Scientist: The target is 3-hydroxyanthranilate 3,4-dioxygenase 2 from Aspergillus clavatus, with this sequence: MNPMPLSPLFFATWLAENEDQLRPPVNNYCLYQGNDFILMAVGGPNERNDYHVNETEVCLQPSWCSREANEQEWFYQVKGDMLLRVVENNAFRDIPIKEGEMFLLPGNTPHNPVRFKDTIGLVMERQRPAGSRDRLRWYCTKGDHASPTIIREEVFHCSDLGTQLKPIIEQWQQDEDGRRCAECSCIADPK

The starting design is a 63-residue helical minibinder: GMTYAELLALKERELDQFFANFVQAKQSNDTEERAALEAENAILLDRKTEARRQRLEIAAAAQ

Folding the sequences together gives this model.
């Protein structure tokens, strides 16, 4: 149970006092953790090229089996602009989200939120049920492929994202041979 | 100087170029092409920061 705030948060003041926590290596801060959602402040840059897939694996109740309802992410850019890279309908699509804009990403959409220096955003997403699985996926961007081609995919359980993602991403970055596309032999960037 | 509307139009053009350069650099296998695109984006980032500052000054003066 998150502590409930006693008064409204004046975000501009909070940001002036805490913006350094939104820079590498930390990059984000959980502003609110509700019963079934989290709201995070997120800074940049985030030198990562993985796509995240929020997957709901098991459904015992029809009313919350909807992948779109459980996997949606909401974005709002407070300062500066970001680029949300997605795979939609078996094709890459790049979605600029400009300062002052909001965007609601549909569920079951692989996405890579690219963030740049001195930018601040808000992200809201649902907390996943226990036992849920997420995927990190890397695509080849250097070969001439007719459709998005996966180089590597890692599945993990959503128990502690902070400690689960870092080792997976670091292994991708350090393993040059593991970044080789099987179809075109190009080696993907580590980030 | 530039008006608020002119600064917004400049932001849009330069942002389009910034993202195009980013995407092209991530796709390129040519080390010199990547370096040139990244250098251009460093310049564009400085311009974006200054244009944002100017827009905020204009907005503050209008209150």
């Amino acid at each position: 149970m998150n502590p409930m705030p006693l008064s409204p948060l004046f975000f501009a003041t909070w940001l002036a006092e805490n913006e350094d926590q939104l820079r590498p290596p930390v990059n984000n801060y959980c502003l609110y953790q509700g019963n079934d959602f989290i709201l995070m402040a997120v800074g940049g840059p985030n030198e990562r090229n993985d796509y995240h897939v929020n997957e709901t694996e098991v459904c015992l109740q029809p009313s919350w089996c909807s992948r779109e309802a459980n996997e949606q992410e909401w974005f709002y850019q407070v300062k500066g602009d970001m680029l949300l890279r997605v795979v939609e309908n078996n094709a890459f699509r790049d979605i600029p989200i400009k300062e002052g804009e909001m965007f609601l990403l549909p569920g079951n959409t692989p996405h890579n939120p690219v963030r740049f220096k001195d930018t601040i955003g808000l992200v809201m997403e649902r907390q996943r049920p226990a036992g849920s699985r997420d995927r990190l996926r890397w695509y080849c961007t250097k070969g001439d492929h007719a459709s998005p081609t996966i180089i590597r995919e890692e599945v993990f359980h959503c128990s502690d994202l902070g400690t689960q993602l870092k080792p997976i991403i670091e292994q991708w970055q350090q393993d040059e041979d593991g970044r080789r596309c099987a179809e075109c032999s190009c080696i993907a960037d580590p980030k | 100087g530039m008006t608020y509307a002119e600064l917004l139009a400049l932001k849009e053009r330069e942002l389009d170029q910034f993202f195009a350069n980013f995407v092209q650099a991530k796709q390129s296998n040519d080390t010199e092409e990547r370096a040139a695109l990244e250098a251009e984006n460093a310049i564009l980032l400085d311009r974006k920061t200054e244009a944002r500052r100017q827009r905020l000054e204009i907005a503050a003066a209008a209150q």

Where does it sit?

Colleague: On a patch of strands and loops, where the target's nonpolar M82, L83, P96, V114 and F116 lie among charged residues such as D81, K98, E99 and D189. All structures and binding outcomes here are computed rather than measured.

Scientist: In the first round, does E12->D/Q27->R strengthen binding?

Colleague: Yes, predicted binding strengthens greatly, and this becomes the working design. The shorter D12 keeps the salt bridge to target K98, while R27, like the glutamine, only grazes target T141 and K142. These contacts don't explain the gain, and neither substitution can be credited alone.

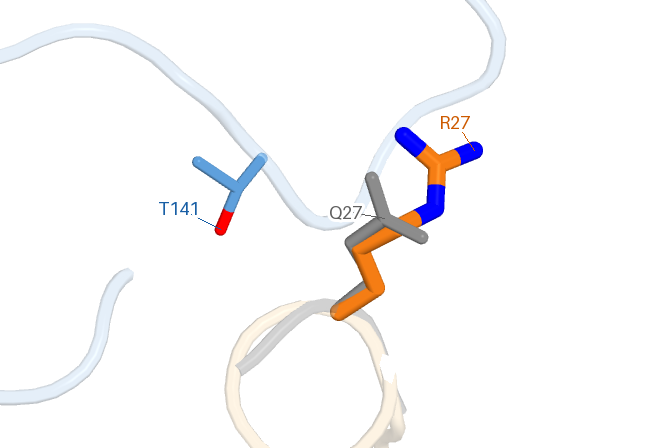
Q27->R near target T141, with the old side chain gray, the new one orange and target residues blue. Here and below, any dashes link polar atoms that lie close in one sampled model; the text goes by what most predictions agree on, which may be fewer bonds.

Scientist: Gain, loss or no change from F19->I?

Colleague: A predicted loss. In the binder's first helix, F19 rests against target M82, L83, P96 and F116. Isoleucine reaches only L83 and P96, so it probably covers this nonpolar patch less well.

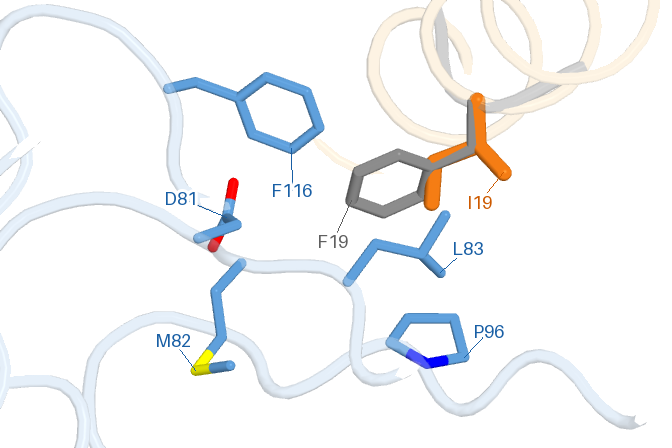
F19->I beside target M82, L83, P96 and F116.

Scientist: Would F22->Y be a step backward?

Colleague: No, the prediction is more like standing still, so F22 stays. Both rings lie against target L83, V114 and F116, and the added hydroxyl seems to matter little.

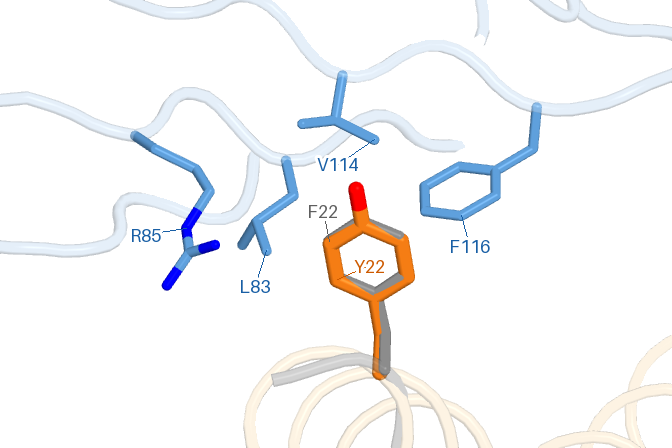
F22->Y beside target L83, V114 and F116.

Scientist: Would F18->Y/F19->Y make a stronger or a weaker candidate?

Colleague: Much weaker, in the model. Both phenylalanines contact target F116, with F19 spanning the neighbouring patch too, but the variant has no reliable placement. Burying hydroxyls may be costly there, though neither can be singled out.

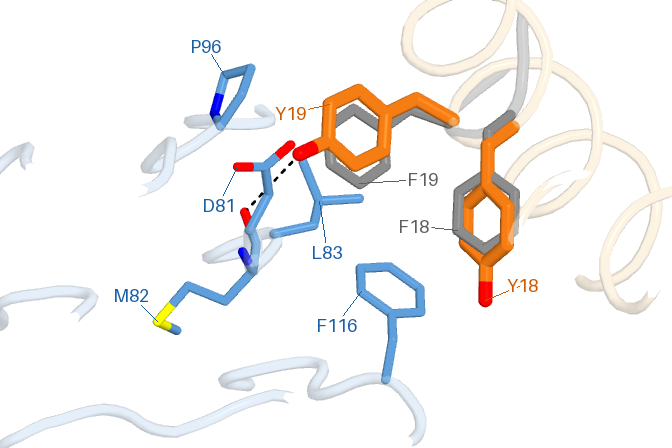
F18->Y/F19->Y with target M82, L83, P96 and F116.

Scientist: In what direction, if any, would F22->Y/A25->V/L45->H move binding?

Colleague: Upward, by prediction, and all three join the working design. In the second helix, H45 keeps leucine's contact with target K117 and adds a hydrogen bond to target D118. V25 brushes target K142 and D189, where alanine had no steady contact. Y22 keeps target V114 and F116 but loses L83, and binder K48 loses its salt bridge to target D81. The new hydrogen bond may help, but its effect isn't isolated.

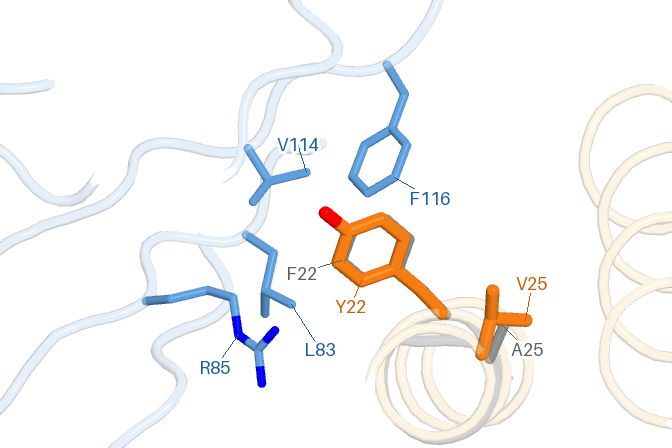
F22->Y/A25->V with target L83, R85, V114 and F116.

Scientist: Does R27->D/S28->D/K48->R strengthen binding?

Colleague: No, predicted binding gets far weaker. Beforehand, the binder's loop residue S28 makes a backbone hydrogen bond with target K142, while binder R27 and K48 make only glancing contacts. The variant cannot be placed with confidence, so the cause is unclear.

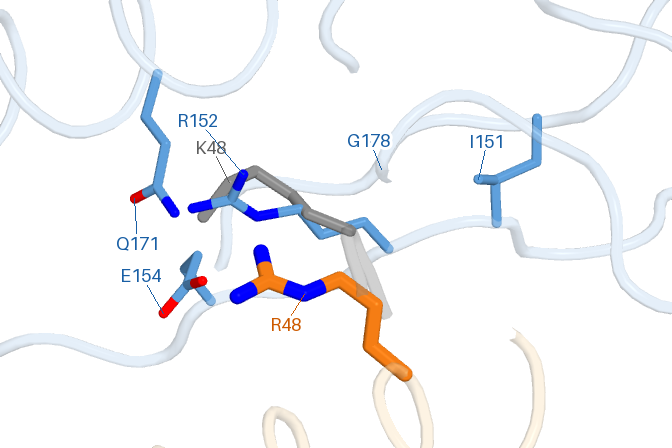
K48->R in overlaid binders, with target I151, R152 and E154.

Scientist: Gain, loss or no change from K26->W?

Colleague: A large predicted loss. Tryptophan keeps the backbone hydrogen bond to target T141 and leans on target R85 and F92, but gives up lysine's hydrogen bond to the backbone of target K191. Despite some new contacts elsewhere, the binder also loses D12's salt bridge and the hydrogen bonds from S28 and H45. The bulky ring may shift the whole interface.

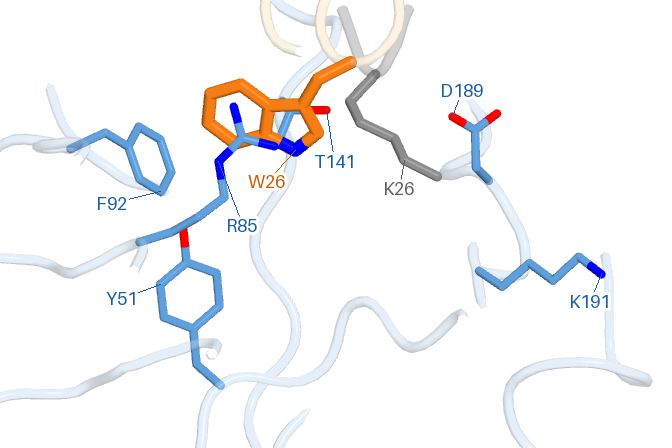
K26->W among target R85, F92, T141 and K191.

Scientist: Would Y22->W/V23->E/R27->N be a step backward?

Colleague: No, modelled binding holds about level, and the working design stays. W22 adds contacts with target L83 and R85, and N27 remains peripheral. Where valine hardly engaged, E23 forms a salt bridge with target R85 but sits near target D94, so repulsion may offset the attraction.

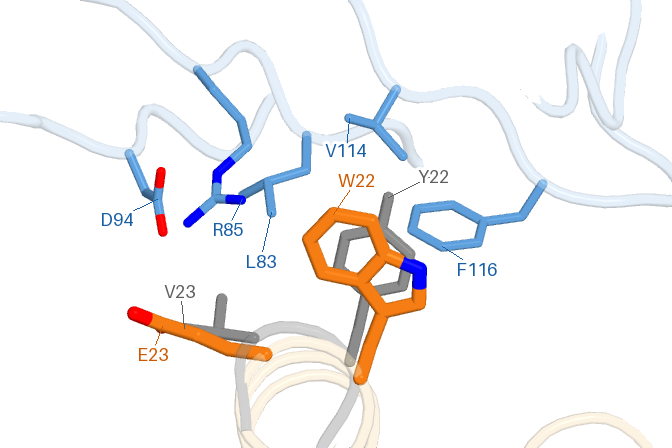
Y22->W/V23->E beside target L83, R85, D94 and F116.

Scientist: Would F19->V/H45->W/R52->D make a stronger or a weaker candidate?

Colleague: Far weaker, the prediction suggests, with no dependable pose. The binder gives up F19's ring, H45's hydrogen bond and R52's salt bridge to target E99, which aspartate could repel. Any of these might contribute.

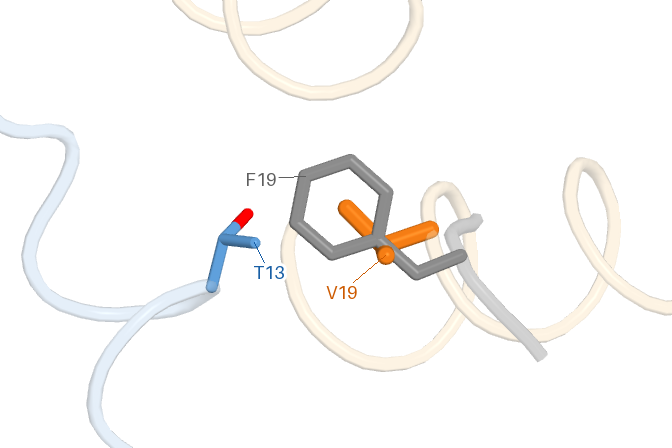
F19->V in overlaid binders, with target T13.

Scientist: Which way, if any, would L15->H move binding?

Colleague: Downward, as computed. Leucine lies against target D81 and K98, whereas histidine hydrogen-bonds to D81 and leaves K98. Even with contacts gained elsewhere, that bond apparently cannot replace leucine's fit, perhaps against the lysine's nonpolar stem.

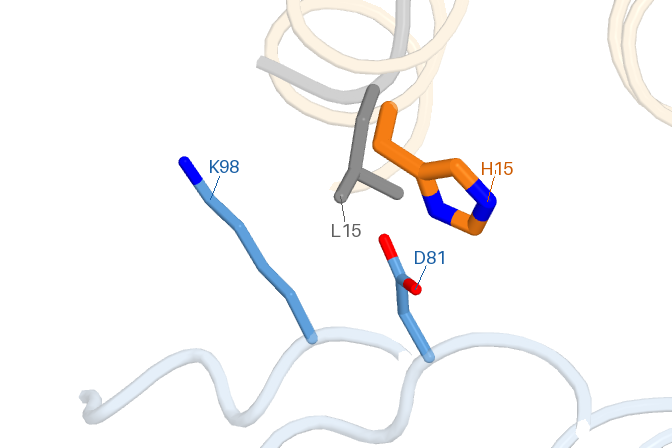
L15->H beside target D81 and K98.

Scientist: Does D12->N strengthen binding?

Colleague: Yes, slightly, in the prediction, and N12 enters the working design. The neutral amide gives up the salt bridge and only skims target K98, so the contacts don't explain the improvement.

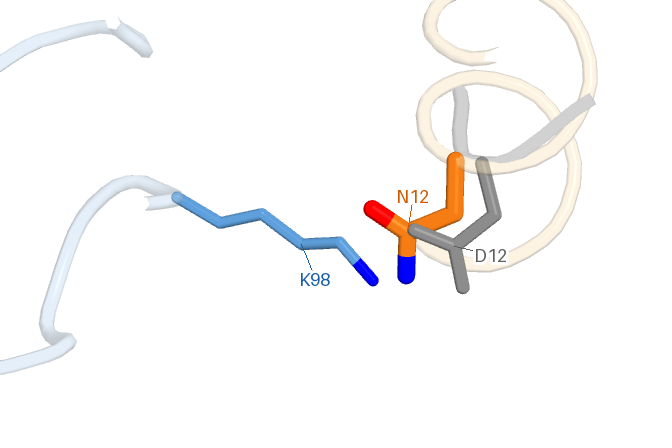
D12->N beside target K98.

Scientist: Gain, loss or no change from N12->D/F19->I/N29->S?

Colleague: No real change is predicted, so none is kept. I19 again loses target M82 and F116, D12 regains the bridge to target K98, and S29, like asparagine, grazes target K142. Binder K11 and Y22 gain packing against target D81 and L83, respectively, which might help explain why isoleucine is tolerated in this combination.

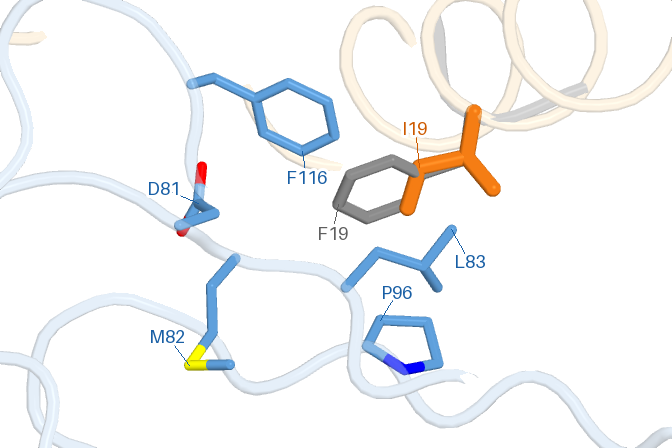
F19->I with target M82, L83, P96 and F116.

Scientist: Would K11->R be a step backward?

Colleague: No, expected binding stands about still, and K11 stays. Either positive side chain pairs with target D81. Arginine also touches target K98, and binder K48 regains its salt bridge, without evident benefit.

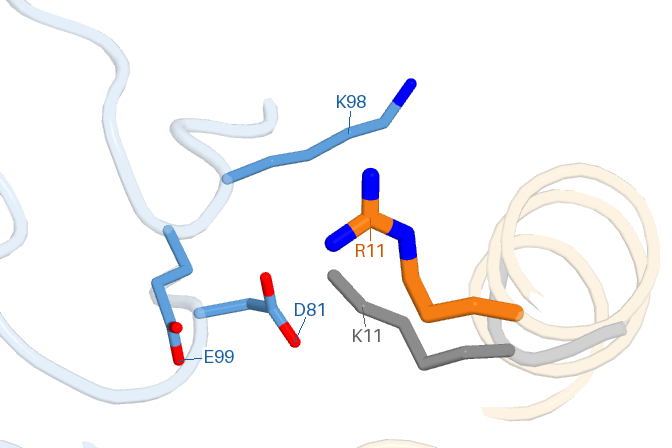
K11->R near target D81, K98 and E99.

Scientist: Would K11->Y/V23->W/R52->Y make a stronger or a weaker candidate?

Colleague: Much weaker, as modelled, and its placement is uncertain. Tyrosines cannot replace the salt bridges to target D81 and E99, and tryptophan may crowd the spot where valine skims target L83, R85 and D94. Their separate effects are unknown.

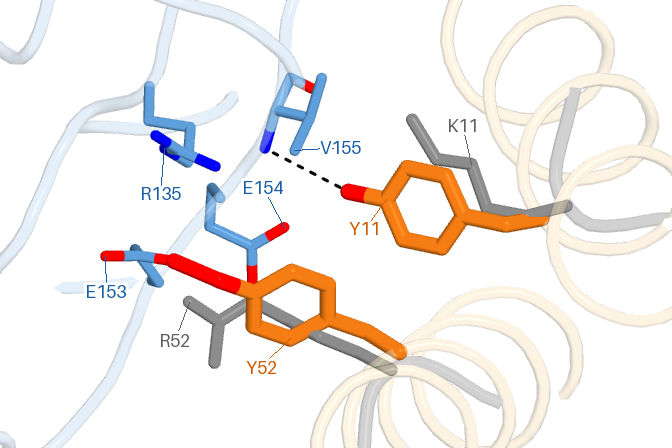
K11->Y/R52->Y in overlaid binders, with target R135, E153, E154 and V155.

Scientist: In what direction, if any, would R27->W/R34->D/H45->S move binding?

Colleague: Sharply downward in the prediction, with no trustworthy pose. Binder R27 makes little contact, but R34 pairs with target D189 and H45 bonds to target D118. Reversing one's charge and shortening the other plausibly undoes both links, though the tryptophan could also contribute.

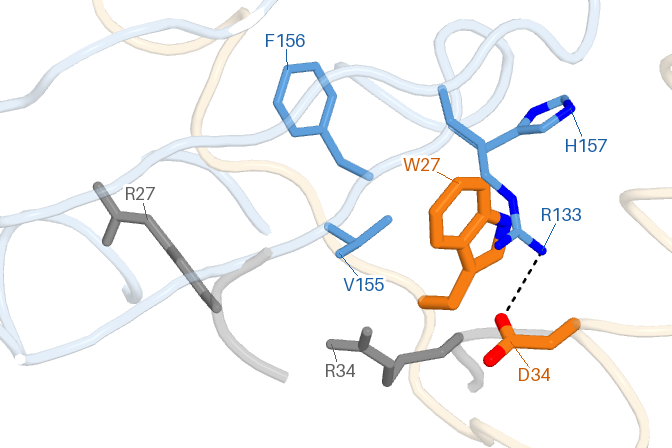
R27->W/R34->D in overlaid binders, with target R133, V155, F156 and H157.

Scientist: Does R52->M strengthen binding?

Colleague: No, predicted binding gets weaker. Methionine still lies against target K79 and E99 and avoids arginine's like-charge encounter with K79, but loses the bridge to E99. Binder R55 picks up E99, while H45 loses packing against target D118. The charge seems more useful at position 52.

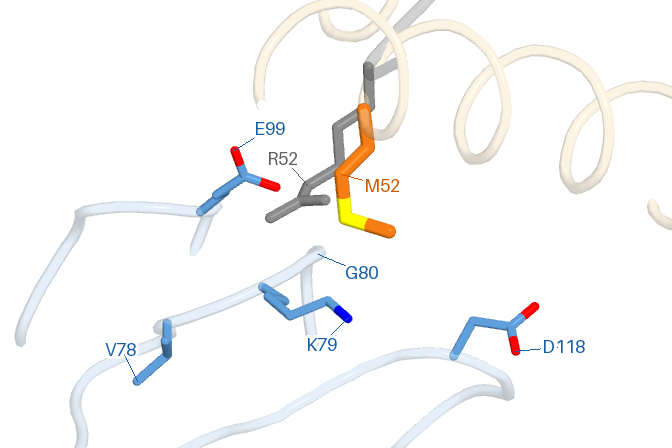
R52->M near target K79, E99 and D118.

Scientist: Which design ranks best overall?

Colleague: The one carrying E12->N/F22->Y/A25->V/Q27->R/L45->H, predicted to bind far better than the start: GMTYAELLALKNRELDQFFANYVQVKRSNDTEERAALEAENAILHDRKTEARRQRLEIAAAAQ

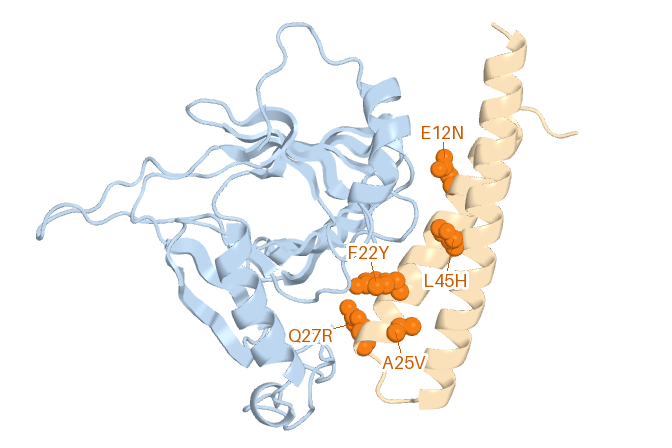
The final complex, with the target pale blue, the binder pale orange and side chains that differ from the start as orange spheres.

Scientist: So what does this target want from a binder?

Colleague: The predictions favor a largely nonpolar face on the binder's first helix: leucine at 15 against target D81 and K98, phenylalanines at 18 and 19 around target F116, and an aromatic ring at 22, where there is some latitude.

Around that face, they favor binder K26 reaching the backbone of target K191 and binder R52 pairing with target E99. The best design also meets target D81, D189 and D118 with binder K11, R34 and H45. Arginine serves equally at 11, while the evidence for 34 and 45 comes only from combined substitutions. Position 12 needs no negative charge.

They disfavor tryptophan at 26, histidine at 15, shrinking F19 on its own, paired tyrosines at 18 and 19, and combinations that strip the target's acidic residues of their partners. Extra contacts alone are no guarantee of better predicted binding.